# Fitting a helical minibinder to a DUF1905 protein

A binder at this site on a bacterial DUF1905 domain-containing protein has to satisfy several kinds of chemistry at once. The strands mix aromatic rings with small hydroxyl side chains, while the loops present tryptophans, prolines and exposed backbone, with basic residues nearby. The problem is to cover the nonpolar surface without leaving polar groups buried and unpaired.

Target sequence: MDVHFTGEIFHWRGPSPYHFVAVPEDESTDIQATSTSVSYGWGMIPVTARIGDTEWTTSLYPKDGKYLLPIKDAIRKAESLEEGHTVTAHLHIAL

Starting minibinder, 63 residues: MSEKVRKVIDDYINEFDEFMSNVKKVFESGDKDVTAKDIFEQGMIIFFAFLAALRKAIEEDLQ

The predicted pose of the binder on its target:
């Protein structure tokens, strides 16, 4: 299953300053409906993500009816991403 | 153990170590804006990012 979307990078307050981009509600609904057989505990979904030229493997986090794509500092720095930037992300979910 | 698997393990050991250092700072400062739920959720995000990356690296070694 391949999904692409655009979203704004935001910072989620916590013990560490983590950055995310939200998968829009429609795409999140499609992912949830299609990926129930591959979800980890807590509803986390393993994905291979790509922004620009950087690809990495992580898990989507379900929150408030959407999935959040976590962006590690190494990825954010590799693509020169900052809070408030709009990015195009590609997700591959192996079913 | 391949270099790809070792790198995933080493990278996430460092990431989790930094996370726990920040959790200690929250407890020491008494920061009420960071809840137990926030700590748990961020810890789980790191953990399941690690599991996804580790599983993929192992699967690639077995191909």

The binder meets the site with two helices and the loop between them. All structures and outcomes here come from comparing computed models of the complex, and none is measured. Each round makes replacements in the parent, the best design up to that point.

## The proline loop and the neighboring strands

Round 1 tries Gln42Ala/Ala49Asp/Ala52Pro in helix 2, and the design scores below the parent. Binder Ala42 cannot make the glutamine's hydrogen bonds to the backbone of target Trp12 and Ser16, and Pro52 gives up target Pro46 and Thr58 for Tyr40. Binder Asp49 does gain a salt bridge to target Lys72. The lost bonds or the strain of proline in a helix may outweigh that gain, but the effects cannot be separated.

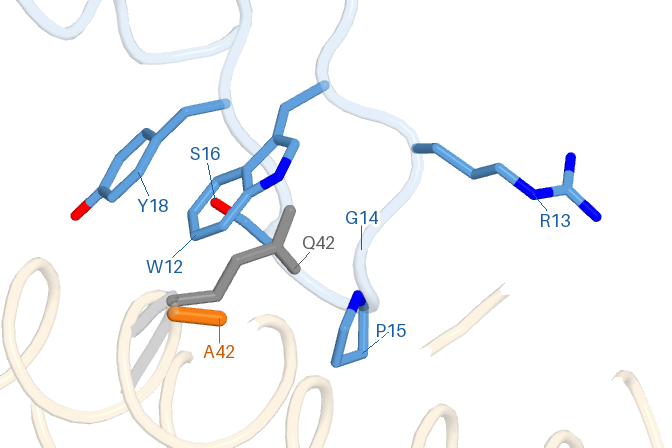
Gln42Ala beside target Trp12, Pro15 and Ser16, with the old side chain gray, the new one orange and target residues blue. In every panel, a dashed line is a polar contact in that particular model; only those that persist from model to model count as bonds in the text.

With Phe19Tyr/Met44Ile in round 2, the modelled interaction gets stronger. Binder Tyr19, in helix 1, rests on target Pro15 as the phenylalanine does. In helix 2, Ile44 settles against target Trp42, which the methionine only grazes. A compact, branched side chain may suit that ring better, though neither replacement is tested alone. Both are carried forward.

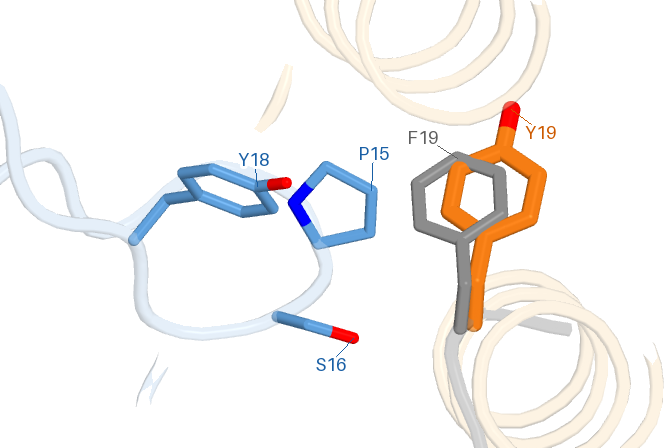
Phe19Tyr with target Pro15, Ser16 and Tyr18.

The calculation strongly disfavors round 3, Glu15Gln/Val23Thr/Glu41Ala. In helix 2, binder Glu41 lies against target Trp12 and Tyr61, hydrogen-bonds to that tyrosine and pairs with target Lys63; alanine keeps only the Tyr61 packing. In helix 1, Gln15 loses the hydrogen bond to target Tyr18, and Thr23 hardly reaches target Pro15. Any of these losses could contribute.

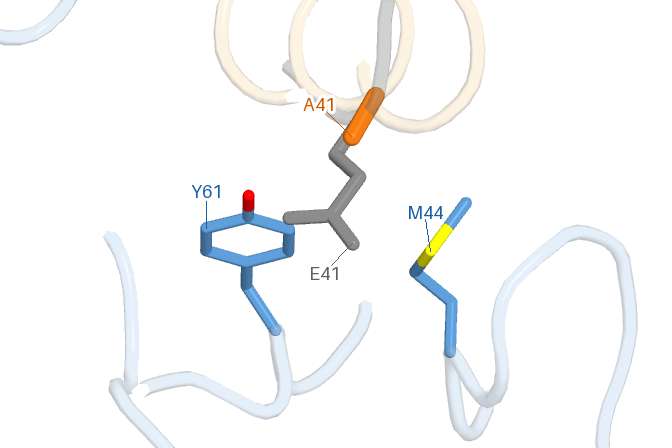
Glu41Ala near target Met44 and Tyr61, with the old binder laid onto the new pose.

Round 4 makes Gln42Asp alone and scores below the parent. The aspartate hydrogen-bonds to both the backbone and side chain of target Ser16, but no longer lies against target Trp12 and Tyr18. Binder Val34 also slips off target Gly14 and Pro15 toward Arg13. Hydrogen bonding alone seems insufficient here, and glutamine's length and neutrality probably matter too.

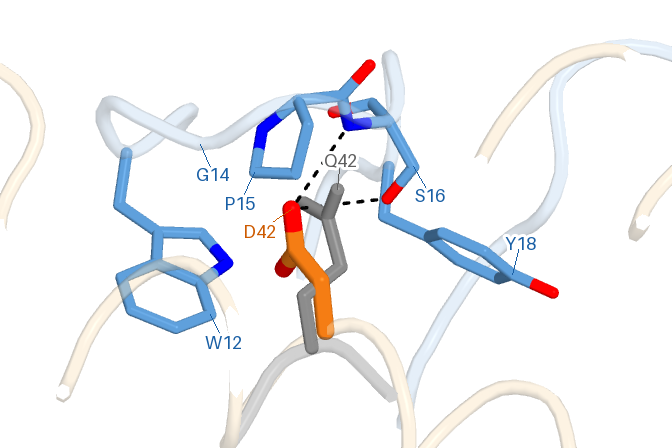
Gln42Asp among target Trp12, Gly14, Pro15, Ser16 and Tyr18.

## Helix 2 around target Tyr40 and Ser59

Ile46Leu/Phe48Tyr/Arg55Val, in round 5, is favored by the calculation. Binder Leu46 stays on target Tyr18. Binder Tyr48 keeps the phenylalanine's contacts with target Tyr40, Gly41 and Met44, retains the backbone hydrogen bond to target Ser59, and also reaches target Trp42. Binder position 55 only skims the target before and after. These modest differences do not single out a cause, and all three replacements pass into the parent.

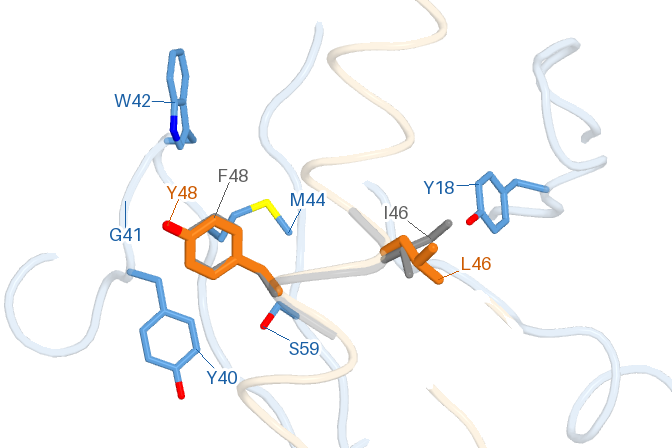
Phe48Tyr and Ile46Leu with target Tyr18, Tyr40, Trp42, Met44 and Ser59.

In round 6, Ala52Asp makes the modelled interaction much weaker. The binder's alanine methyl sits against target Pro46 and Thr58. Aspartate finds hydrogen bonds to target Tyr40 and Ser59, but its neighbors lose out: binder Tyr48 gives up its bond to Ser59, and binder Leu51 leaves Tyr40. The likely problem is a larger, charged group shedding water in a space suited to a methyl.

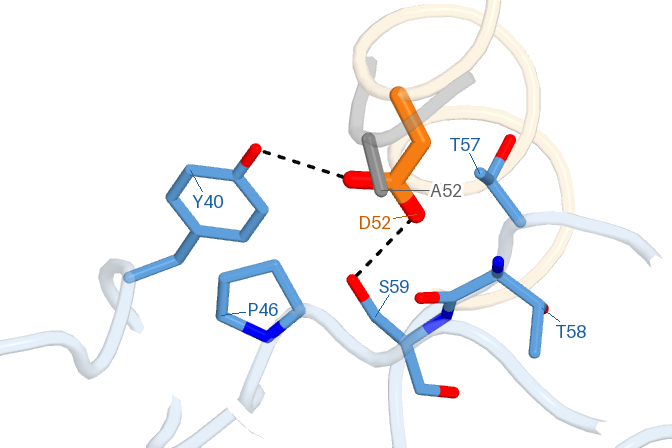
Ala52Asp facing target Tyr40, Pro46, Thr58 and Ser59.

Round 7 combines Asn22Asp/Gln42Leu/Tyr48Phe and is disfavored. Binder Asp22, in helix 1, lacks asparagine's amide donor and loses the hydrogen bond to the backbone of target Pro15. Binder Leu42 touches target Trp12, Ser16 and Phe20 but forfeits glutamine's bonds to the loop backbone. Since Phe48 retains the tyrosine's contacts, suspicion falls on the missing amides.

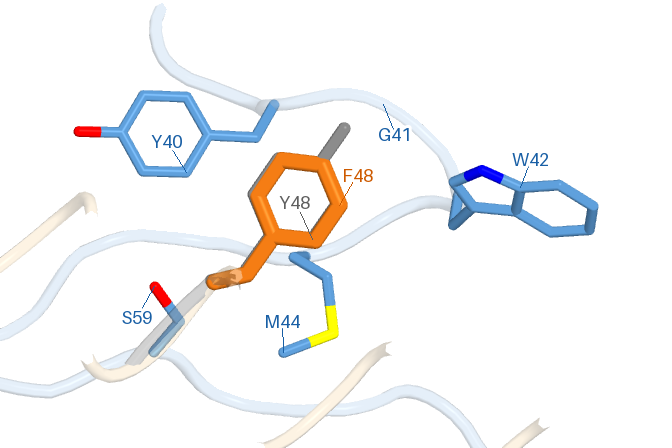
Tyr48Phe beside target Tyr40, Gly41, Trp42, Met44 and Ser59.

Tyr48Phe by itself, in round 8, scores about level with the parent. Either ring meets the same target residues, and the backbone bond to target Ser59 persists. The hydroxyl therefore looks dispensable, which points to the other replacements as the trouble in round 7. The parent keeps Tyr48.

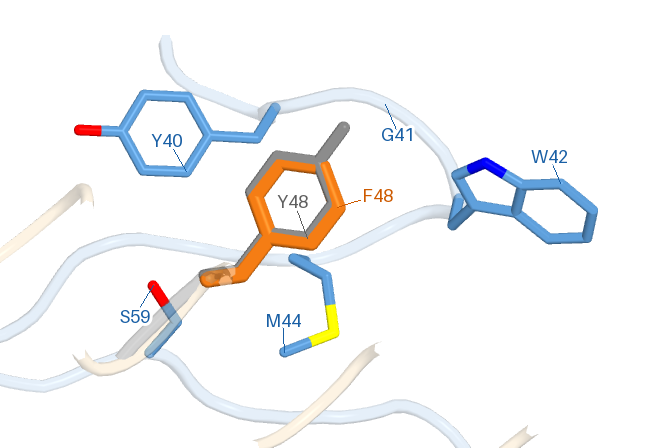
Tyr48Phe with target Ser59 and loop residues Tyr40, Gly41, Trp42 and Met44.

## The binder's connecting loop

Round 9, Val34Trp, leaves the modelled interaction essentially unchanged. The indole covers target Arg13 and Gly14, as valine does, and extends to Pro15, while binder Asp31 loses its salt bridge to Arg13. Gain and loss may cancel, and Val34 stays.

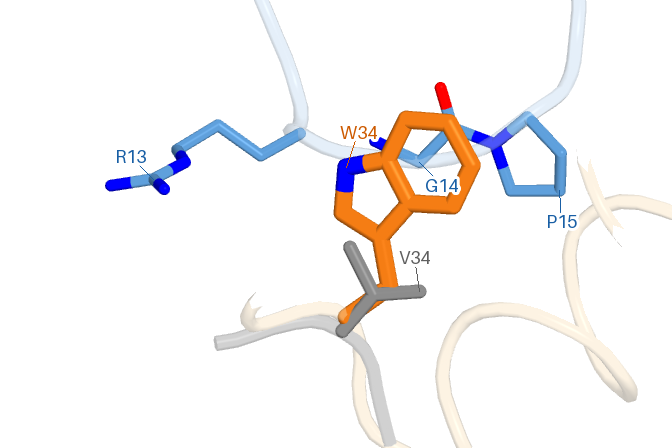
Val34Trp alongside target Arg13, Gly14 and Pro15.

## The aromatic patch and its rim

Round 10 brings Ile45Tyr/Ala49Pro/Val55Leu into helix 2 and scores far below the parent. Binder Ile45 nestles among target Trp12, Phe20, Tyr61 and Pro70. Tyrosine loses Phe20 and Pro70, reaching instead to target Met44 and the backbone of Pro62, and binder Glu41 parts from Tyr61. Leu55 makes no lasting contact. Both the bulky ring and a mid-helix proline at position 49 are plausible causes.

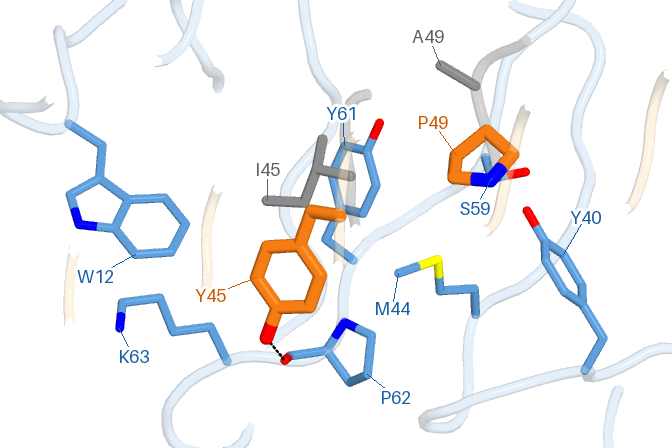
Ile45Tyr and Ala49Pro near target Trp12, Met44, Tyr61 and Pro62.

The modelled interaction weakens with Glu15Asp/Glu41His/Ile45Leu in round 11. Binder His41 still lies against target Trp12 and Tyr61, but without the hydrogen bond to Tyr61 or the salt bridge to Lys63. Binder Leu45 keeps most of isoleucine's partners while losing Trp12. A new salt bridge from binder Asp15 to target Lys72 apparently does not compensate.

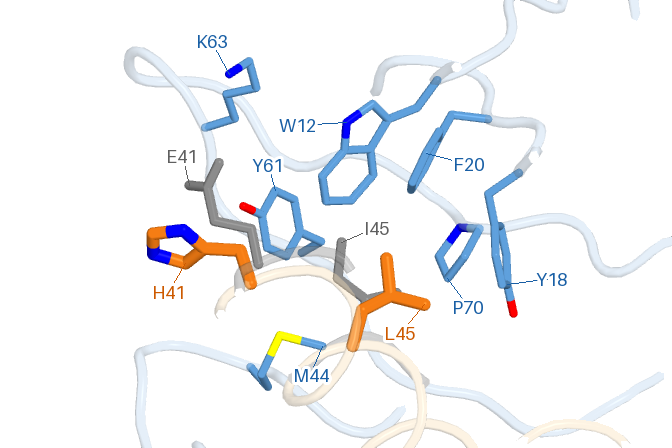
Ile45Leu and Glu41His among target Trp12, Phe20, Tyr61, Lys63 and Pro70.

Ala49Tyr/Leu51Met/Ala52Lys, in round 12, is heavily disfavored by the calculation. Binder Tyr49 reaches target Tyr18, Pro70 and Lys72, yet Met51 lets go of target Tyr40, and Lys52 loses alanine's seat on target Pro46 and Thr58. Binder Ile45 and Tyr48 also lose some packing. Large side chains in place of the alanines may keep the helix from lying close to the strands.

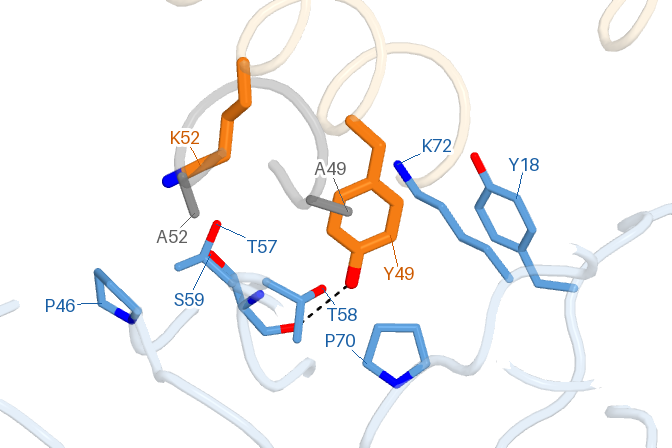
Ala49Tyr and Ala52Lys with target Tyr18, Pro46, Thr58, Ser59, Pro70 and Lys72.

Round 13 reverses a charge with Lys37Glu, and the design scores above the parent. The lysine, early in helix 2, places its positive charge near target Lys63. Glutamate forms no persistent contact with the target, so the benefit most likely comes from removing repulsion, perhaps with some longer-range attraction. Glu37 is carried forward.

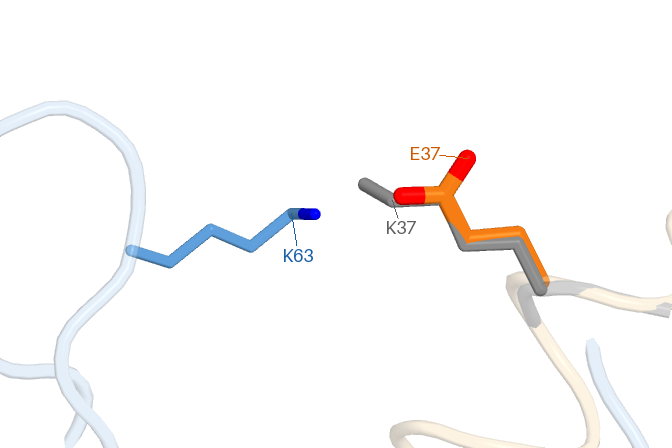
Lys37Glu and target Lys63.

With Tyr48Ile in round 14, the modelled interaction gets much weaker. Isoleucine still touches target Tyr40 and Met44 and keeps the backbone bond to Ser59, but it misses target Gly41, and binder Leu51 comes away from Tyr40. Given that phenylalanine serves about as well as tyrosine, a flat ring against this glycine-containing loop appears to be what counts.

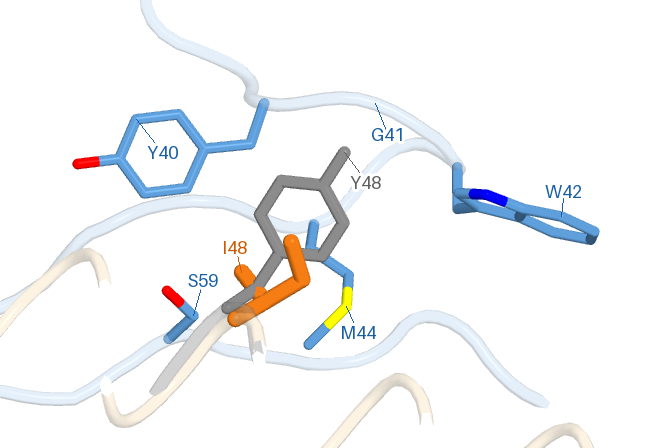
Tyr48Ile beside target Tyr40, Gly41, Trp42, Met44 and Ser59.

Round 15, Glu15Gln/Ile45Tyr, scores far below the parent. In this parent, binder Glu15 pairs with target Lys72, and the neutral glutamine drops that link. Binder Tyr45 touches the same target residues as isoleucine, although binder Asp38 loses its hydrogen bond to target Trp12. The missing charge and the added bulk could each be responsible.

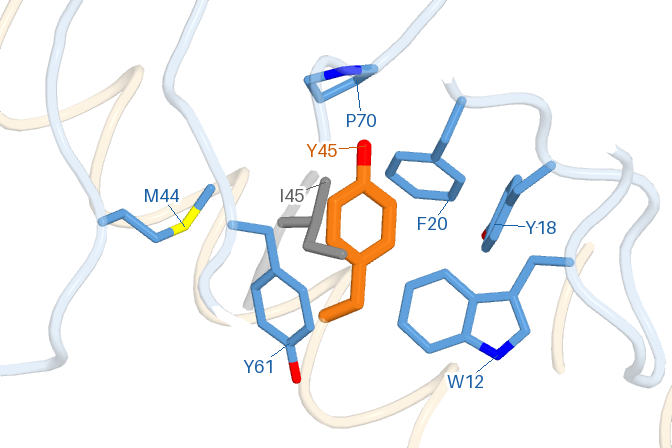
Ile45Tyr among target Trp12, Tyr18, Phe20, Tyr61 and Pro70.

In round 16, the single replacement Ile45Phe is strongly disfavored. Phenylalanine retains target Trp12, Tyr18, Phe20, Tyr61 and Pro70 as neighbors, but the binder shifts its position. Binder Asn22 trades the backbone of target Pro15 for Ser16, and binder Asp31 loses its salt bridge to target Arg13. The ring seems to fit only by displacing the binder, and excess bulk would also account for both rounds containing Tyr45.

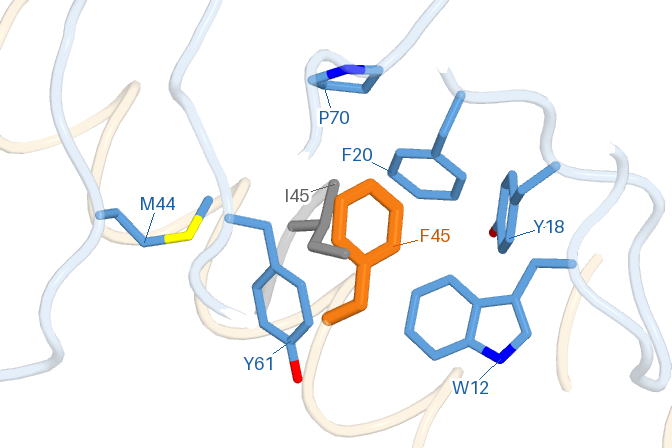
Ile45Phe with target Trp12, Tyr18, Phe20, Met44, Tyr61 and Pro70.

## The whole interface

The best design is the one from round 13. It carries Phe19Tyr/Lys37Glu/Met44Ile/Ile46Leu/Phe48Tyr/Arg55Val, scores far above the start, and has a confidently predicted interface.

Final sequence: MSEKVRKVIDDYINEFDEYMSNVKKVFESGDKDVTAEDIFEQGIILFYAFLAALVKAIEEDLQ

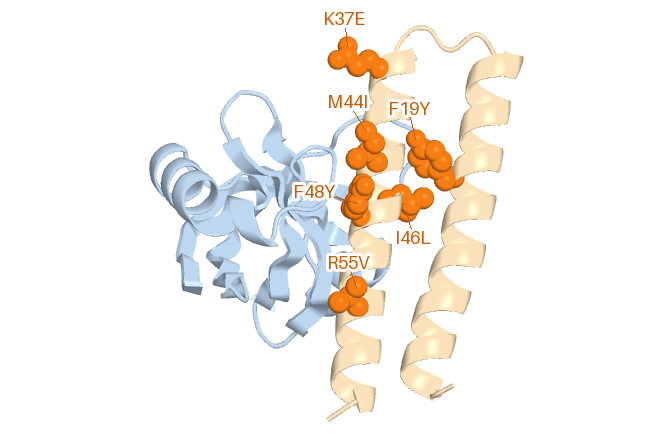
The final complex, with the target pale blue, the binder pale orange and the side chains that differ from the start as orange spheres.

The predictions favor an interface carried by a closely fitted helix 2. At binder position 45 they prefer isoleucine within the target's aromatic patch; at 48, tyrosine or phenylalanine against target Tyr40, Gly41 and Met44; and at 52, a small alanine against target Pro46 and Thr58. Binder Ile44, Leu46, Ala49 and Leu51 complete this face, though they are tested only in combination.

Around that core, the calculation favors specific polar partners. Binder Gln42 offers a long, neutral amide to the backbone of the target's proline loop. On less direct evidence, binder Asn22 serves the same loop, and Glu41 engages target Tyr61 and Lys63. Near that lysine, binder position 37 is better acidic than basic.

The predictions argue against aromatic rings at binder position 45, loss of the ring at 48, charge or bulk at 52, and shortened or nonpolar side chains at 42. Proline within helix 2 is also suspect. A new hydrogen bond or salt bridge is not expected to help when it costs the binder its close fit.